# Side-chain replacements in a nanobody against ferredoxin

The target was ferredoxin: MPKYVIEQVRDECIGCGVCAGLCPDNWEMAEDGKSNLLNAELDDLGCNMEAAQSCPVNCIHIYEVTDGERKQLI

The starting nanobody binder was: EVQLVESGGGLVQPGRSLTLSCAASGFISSIFIIGWYRQAPGKQRELVAAIVLSRIAYADSVKGRFTISRDNAKNSIYLQMNSLRPEDTALYYCAALVIPLGRVDEYWGQGTQVTVSS

Here is the predicted structure of the unmutated complex.
């Protein structure tokens, strides 16, 4: 089981490109002008916490998974 | 309505520095994001540096080399670009995203060209 799960509420994304700029390893801009999350299940958050913290509309959420239960980190 | 005018672009050699300026005018009640984006030919426009509410965000590719700053008295933002590389060659846009009444309005300047070449 992954240690972390990332959820993007894509309908809320405004297309500002901040997450893709900060975290190009896991975020890229799609043709519809919104960002795409490349890998939602991770053992290491890397740049994803910074991307989530810097999202101006808070559309990126991160959960820590312990024993099959999810705890929302952001 | 917000109007944005960029200046300071040019042709420079690799390793040199350049400062871009963006003068903002018009009615600026509430700016959500203000900053710099760039677009090279045949590529998507990408973030360079922005002030996002109270946070400063830099694209990974420019961290440590570029610095965004803001002068509220002059209603201007600046991009200091140090240690320029050929891959920084692009049309650089100043942009402001504002959220009046629950919608996002985008304002873009015309762009200023930066060319880094021997």
């Amino acid at each position: 089981m992954p240690k972390y799960v990332i959820e993007q509420v894509r309908d809320e994304c405004i297309g500002c490109g901040v997450c893709a700029g900060l975290c190009p390893d896991n975020w890229e801009m799609a043709e519809d002008g919104k960002s795409n999350l490349l890998n939602a299940e991770l053992d290491d958050l890397g740049c994803n916490m910074e991307a989530a913290q810097s999202c101006p509309v808070n559309c990126i959420h991160i959960y820590e998974v312990t024993d099959g239960e999810r705890k929302q980190l952001i | 309505e917000v109007q944005l005018v960029e200046s300071g672009g040019g042709l420079v050699q690799p390793g040199r520095s350049l400062t871009l300026s963006c003068a903002a005018s018009g009615f600026i009640s509430s700016i959500f994001i203000i900053g710099w984006y760039r677009q090279a030919p045949g590529k998507q426009r990408e973030l360079v540096a922005a002030i996002v509410l109270s946070r400063i965000a830099y694209a990974d590719s420019v961290k440590g080399r570029f610095t965004i700053s803001r002068d509220n008295a002059k209603n201007s933002i600046y991009l200091q670009m140090n240690s320029l590389r050929p891959e920084d060659t692009a049309l650089y846009y100043c942009a402001a995203l504002v959220i009046p009444l629950g919608r996002v309005d985008e304002y873009w300047g015309q762009g200023t060209q930066v060319t880094v070449s021997s």

Every structure here was predicted, and every verdict on binding was computed from those structures rather than measured.

## 1. R55K/Y58F

We begin in the binder's CDR2, where Arg55 rested against target Gln53 and Tyr58 grazed target Gly21 and Leu22. The candidate R55K/Y58F was predicted to bind worse than the start, which remained our reference. It could not be placed reliably on the target, so no contacts explained the cost of these conservative replacements.

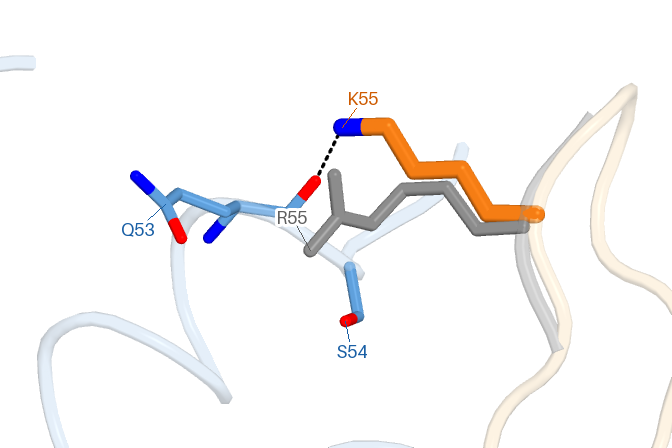
R55K beside target Gln53 and Ser54, with the old side chain gray, the new one orange and target residues blue. Dashes in these pictures mark polar contacts in a single prediction; a bond that most other predictions lack is treated as absent in the text.

## 2. L97F

Over in CDR3, L97F replaced a leucine that lay against target Cys16. This was predicted to boost binding, and the candidate became the reference. Phe97 met the same cysteine, and its broad ring probably covered that residue more fully.

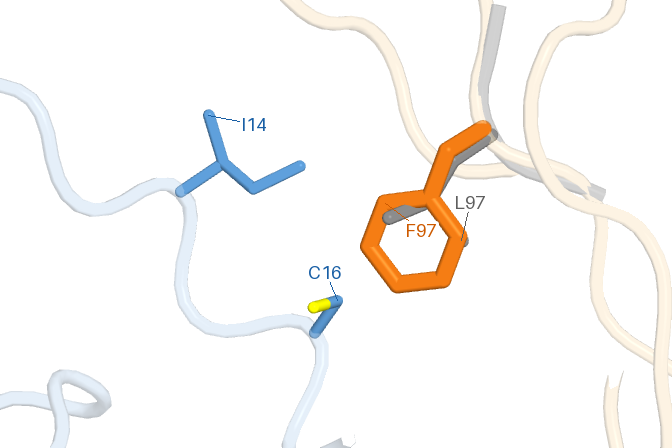
L97F with target Ile14 and Cys16.

## 3. A57L

Binder Ala57 sat against target Leu22, and A57L lengthened it. The replacement was computed to be unfavorable. Leu57 reached target Val18 and Ser54 instead, while binder Arg55 lost target Gln53 and binder Gln44 gained a hydrogen bond to the backbone of target Met29. The extra bulk seemed to disturb the neighboring fit.

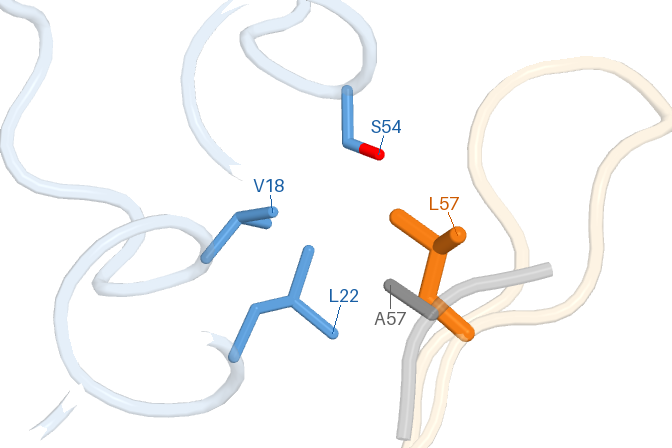
A57L among target Val18, Leu22 and Ser54.

## 4. L53R/F97W

Next came L53R/F97W, at a leucine with no lasting target contact and the phenylalanine on target Cys16. The candidate was predicted to bind better, and both replacements were carried forward.

Arg53 hydrogen-bonded to the backbone of target Pro56, Trp97 spanned target Ile14 and Cys16, and binder Val52 picked up target Val18. The hydrogen bond, the wider nonpolar cover of the indole ring, or both may have helped.

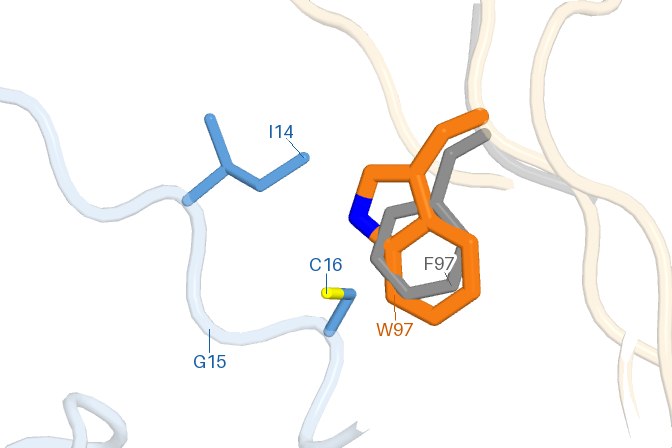
F97W with target Ile14, Gly15 and Cys16.

## 5. V52F/V104L

What about V52F/V104L? Binder Val52 touched target Val18 and Pro56, and binder Val104 touched target Ile14. By the model, this candidate was far less likely to bind than the reference.

Leu104 kept its partner, but Phe52 traded target Val18 for Ser54. Binder Ile33 and Arg55 also lost target Cys16 and Gln53, respectively. The ring may have crowded its neighbors, although it was not tested alone.

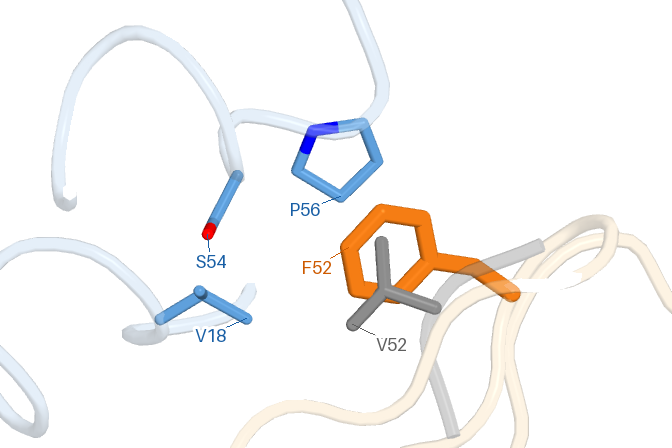
V52F with target Val18, Ser54 and Pro56.

## 6. R55S/Y58E

With R55S/Y58E we returned to the arginine on target Gln53 and the tyrosine skimming target Gly21 and Leu22. The pair was predicted to be tolerated, with no clear gain, so the reference stayed. Ser55 had no persistent partner, Glu58 brushed target Leu22, and binder Val52 lost target Val18. Apparently neither original side chain was indispensable in this pose.

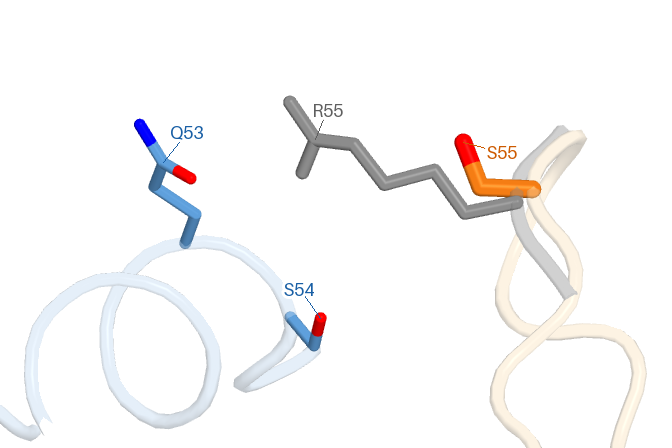
R55S near target Gln53 and Ser54.

## 7. A57F

A57F put an aromatic ring on the alanine facing target Leu22. It was predicted to diminish binding greatly. No dependable pose emerged, so we can only infer that a site suited to a methyl group had no room for a rigid ring.

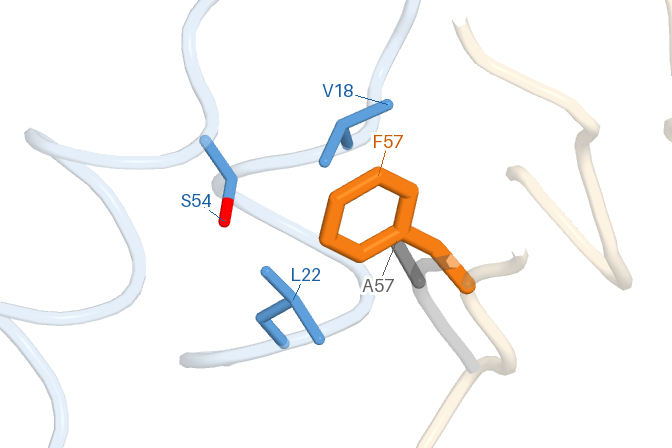
A57F with target Val18, Leu22 and Ser54.

## 8. A57V/W97I

A57V/W97I introduced branched side chains at the alanine on target Leu22 and the tryptophan on target Ile14 and Cys16. This candidate was predicted to bind worse.

Val57 touched target Val18 and Leu22, while binder Val52 lost its hold on that valine. Ile97 retained only target Cys16. Crowding at one site and reduced cover at the other were both plausible causes.

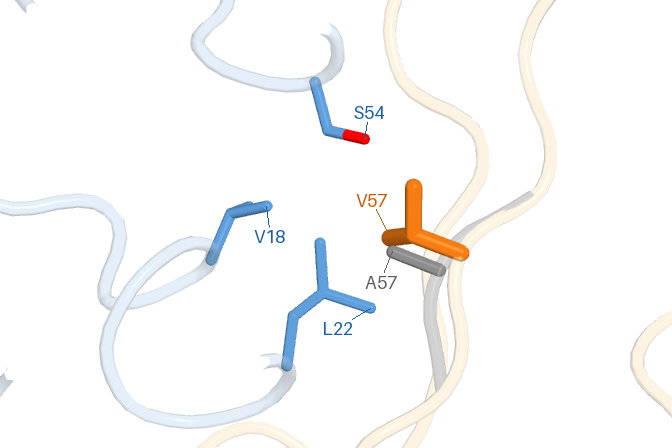
A57V with target Val18, Leu22 and Ser54.

## 9. Y58W/A59S

Binder Tyr58 lightly touched target Gly21 and Leu22, and binder Ala59 nestled against that glycine. Changing them together, as Y58W/A59S, was computed to be strongly unfavorable.

Trp58 still only skimmed the surface, and Ser59 hardly reached the glycine. Binder Lys63 lost its salt bridge to target Glu50, and binder Val52 and Arg55 left target Val18 and Gln53. Perhaps the larger ring or the polar hydroxyl kept this edge from lying flush.

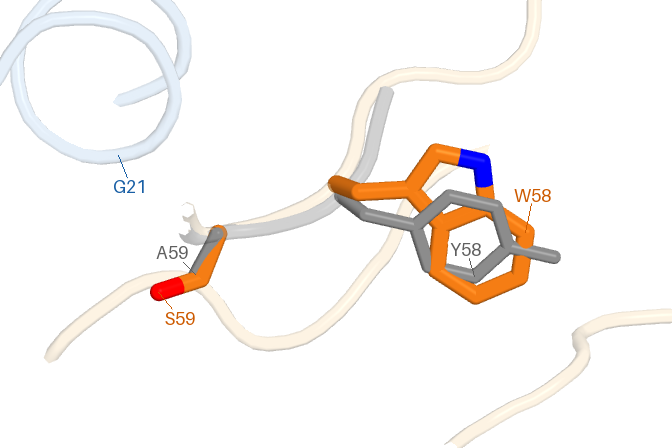
Y58W/A59S beside target Gly21.

## 10. I99R/P100D

Back in CDR3, I99R/P100D put charges at two positions that had no consistent target contact. The pair was predicted to be advantageous and gave us a new reference.

Arg99 lay against target Pro56 and hydrogen-bonded to the backbone of target Cys55 and Pro56, while Asp100 found no steady partner. The pose shifted too. Binder Phe32 gained target Ser54, binder Ile33 gained target Val18, and binder Gln44 hydrogen-bonded to the backbone of target Glu31. In exchange, binder Leu47 left target Val18 and Gly21, and binder Val52 left target Pro56. Arginine is a good donor to backbone carbonyls, but this candidate could not separate its effect from that of replacing the rigid proline.

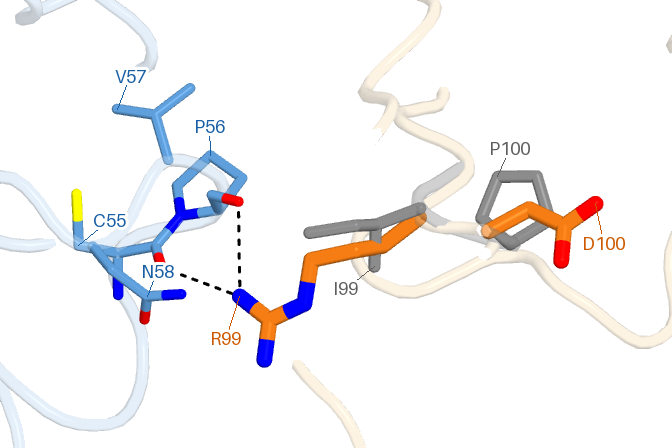
I99R/P100D with target Cys55, Pro56, Val57 and Asn58, the old binder laid onto the new pose.

## 11. R99S

R99S then removed only the arginine that bonded to target Cys55 and Pro56. Predicted binding was essentially unchanged, and the reference kept Arg99.

Ser99 made no lasting contact and the pose moved, undoing the recent gains at binder Phe32, Ile33 and Gln44. Meanwhile binder Leu47 regained target Val18 and Gly21, and binder Phe32 reached target Ile14, which may have compensated. So the arginine's hydrogen bonds looked dispensable, and the preceding gain may have come from P100D or from losing Ile99.

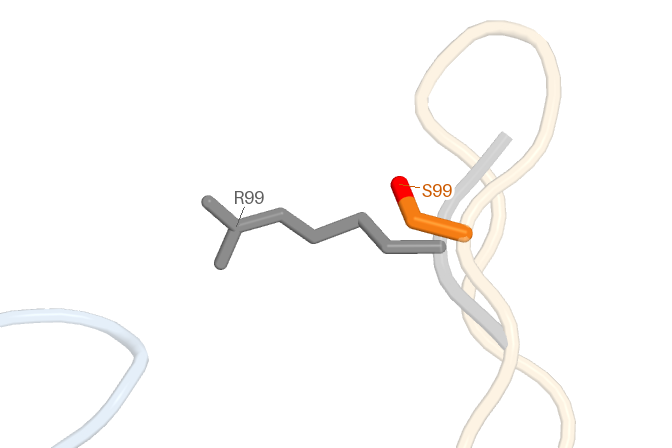
R99S, with the old binder laid onto the new pose and no target residue close enough to draw.

## 12. R55Y/A57S

By now binder Arg55 lay against target Leu22 and Glu50, formed a salt bridge with that glutamate, and hydrogen-bonded to target Gln53 and Ser54. Binder Ala57 touched target Gly21 and Leu22. R55Y/A57S was predicted to be severely damaging. The model offered no trustworthy pose. Tyrosine cannot make the salt bridge, which was one likely cost, though a polar serine beside the target's leucine may have added another.

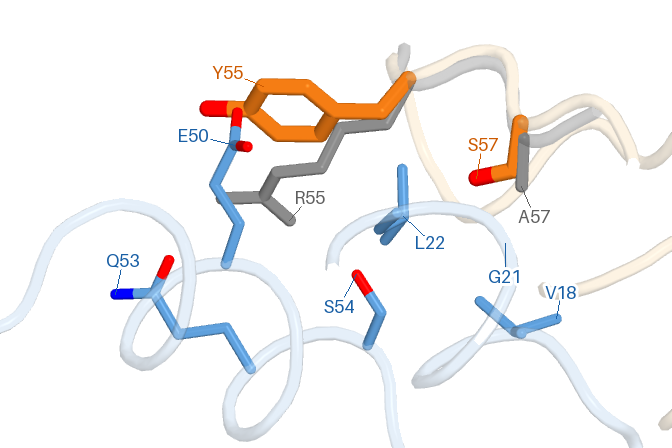
R55Y/A57S laid onto the earlier pose, with target Val18, Gly21, Leu22, Glu50, Gln53 and Ser54.

## 13. F32V

Turning to CDR1, F32V shrank the residue that covered target Ser54 and Pro56. By the model, the candidate was less likely to bind. Val32 only grazed the proline, and the pose shifted: binder Leu47 returned to the target, while binder Ile33 lost target Val18 and binder Gln44 lost its hydrogen bond. Valine was probably too short to stand in for the ring.

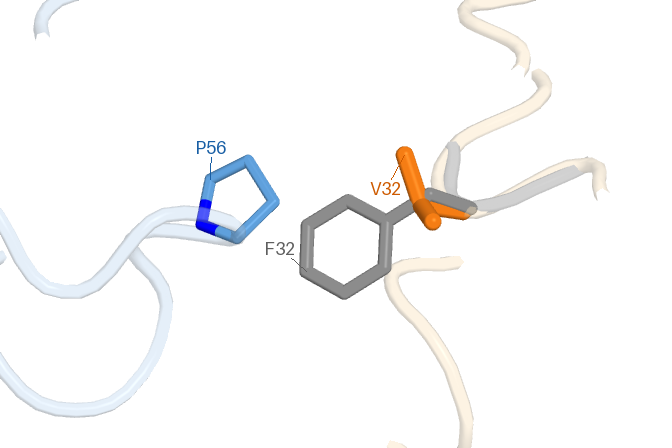
F32V beside target Pro56, the old binder laid onto the new pose.

## 14. F32H/E106D

F32H/E106D changed that same phenylalanine on target Ser54 and Pro56, along with a CDR3 glutamate that had no regular partner. This candidate was predicted to bind far worse.

His32 scarcely met target Pro56, Asp106 stayed unengaged, and the contacts rearranged much as they had with F32V. A smaller, more polar ring may have suited the proline poorly, but E106D could have contributed.

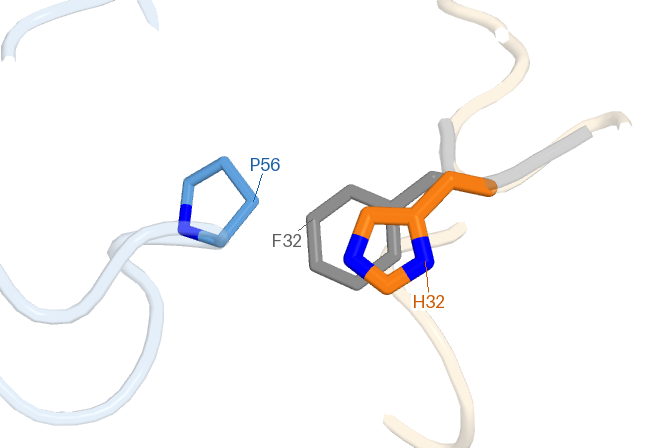
F32H beside target Pro56, the old binder laid onto the new pose.

## 15. R53N/E106Y

In the reference pose, binder Arg53 merely brushed target Gln53, and binder Glu106 had no stable contact. R53N/E106Y was computed to be highly unfavorable.

Asn53 grazed target Pro56 and Tyr106 found no steady partner. As the pose moved, binder Phe32 traded target Ser54 for Ile14, binder Ile33 and Gln44 lost contacts, and binder Leu47 regained its own. A similar rearrangement had been tolerated with R99S, so the contacts did not explain this large drop.

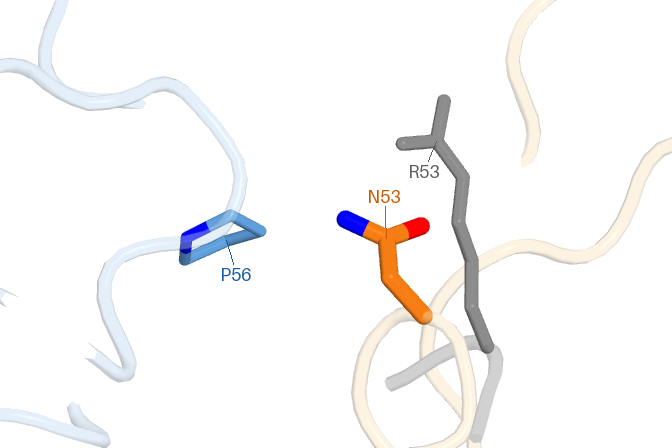
R53N near target Pro56, the old binder laid onto the new pose.

## 16. R55Y/E106Y

R55Y/E106Y replaced the arginine engaging target Leu22, Glu50, Gln53 and Ser54, together with the unengaged glutamate. The pair was predicted to diminish binding sharply, and no reliable complex resulted. Losing the arginine's charge and hydrogen bonds was a reasonable explanation, but each replacement had also appeared in another strongly unfavorable pair, and neither was isolated.

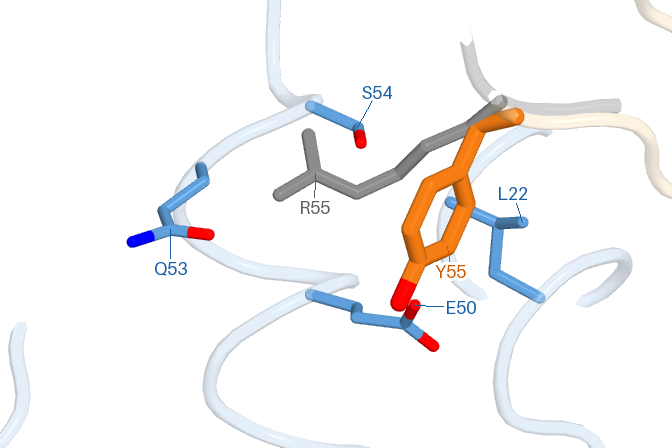
R55Y laid onto the earlier pose, with target Leu22, Glu50, Gln53 and Ser54.

## 17. A57I/R99K

A57I/R99K altered the alanine on target Gly21 and Leu22 and the arginine bonded to target Cys55 and Pro56. It was predicted to be damaging.

In a shifted pose, Ile57 touched target Val18 and Leu22, and Lys99 held no lasting contact. Since serine had been tolerated at binder position 99, the added bulk at 57 was the likelier cause.

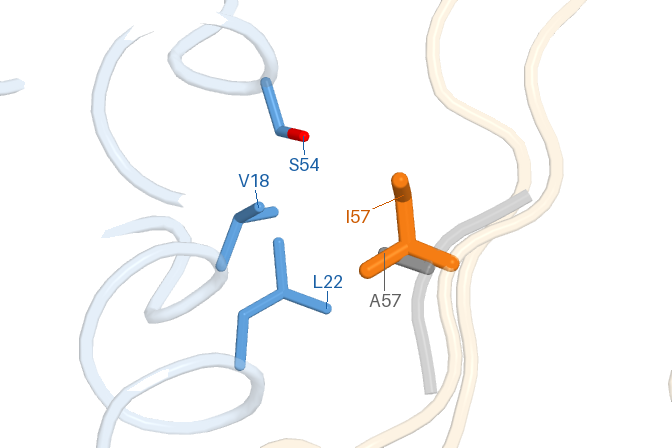
A57I with target Val18, Leu22 and Ser54, the old binder laid onto the new pose.

## What the predictions favored

Candidate 10, carrying L53R/L97W/I99R/P100D, was the best overall. It was predicted to bind far better than the start, and its interface was modelled with moderate confidence.

Its sequence was: EVQLVESGGGLVQPGRSLTLSCAASGFISSIFIIGWYRQAPGKQRELVAAIVRSRIAYADSVKGRFTISRDNAKNSIYLQMNSLRPEDTALYYCAAWVRDLGRVDEYWGQGTQVTVSS

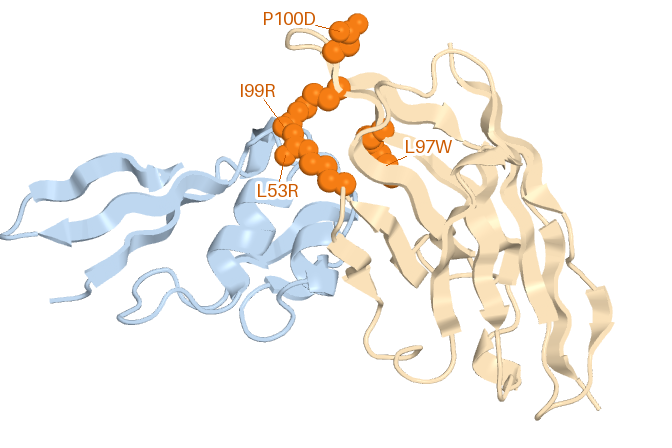
The final complex, with the target pale blue, the binder pale orange and side chains that differ from the start as orange spheres.

So what did ferredoxin want from a binder? The predictions favored aromatic cover in two places: a large ring at binder position 97 over target Ile14 and Cys16, and phenylalanine at binder position 32 over target Ser54 and Pro56. Binder Ile33, Val52 and Val104 supplied further nonpolar packing, while binder Tyr37 and Gln44, neither of them varied, hydrogen-bonded to the target's backbone.

In the final pose, the predictions also favored keeping binder Arg55 against target Glu50, Gln53 and Ser54, though that evidence came from paired replacements. The same caution applied to binder Arg53, Asp100 and Glu106, which made little or no contact. Binder position 99 accepted either arginine or serine.

The changes to avoid, by the model, were shrinking binder Phe32, enlarging binder Val52 and Val104 together, and Y58W/A59S. Most consistently, the predictions favored a small alanine at binder position 57, facing target Gly21 and Leu22: every candidate with anything larger there was predicted to bind worse.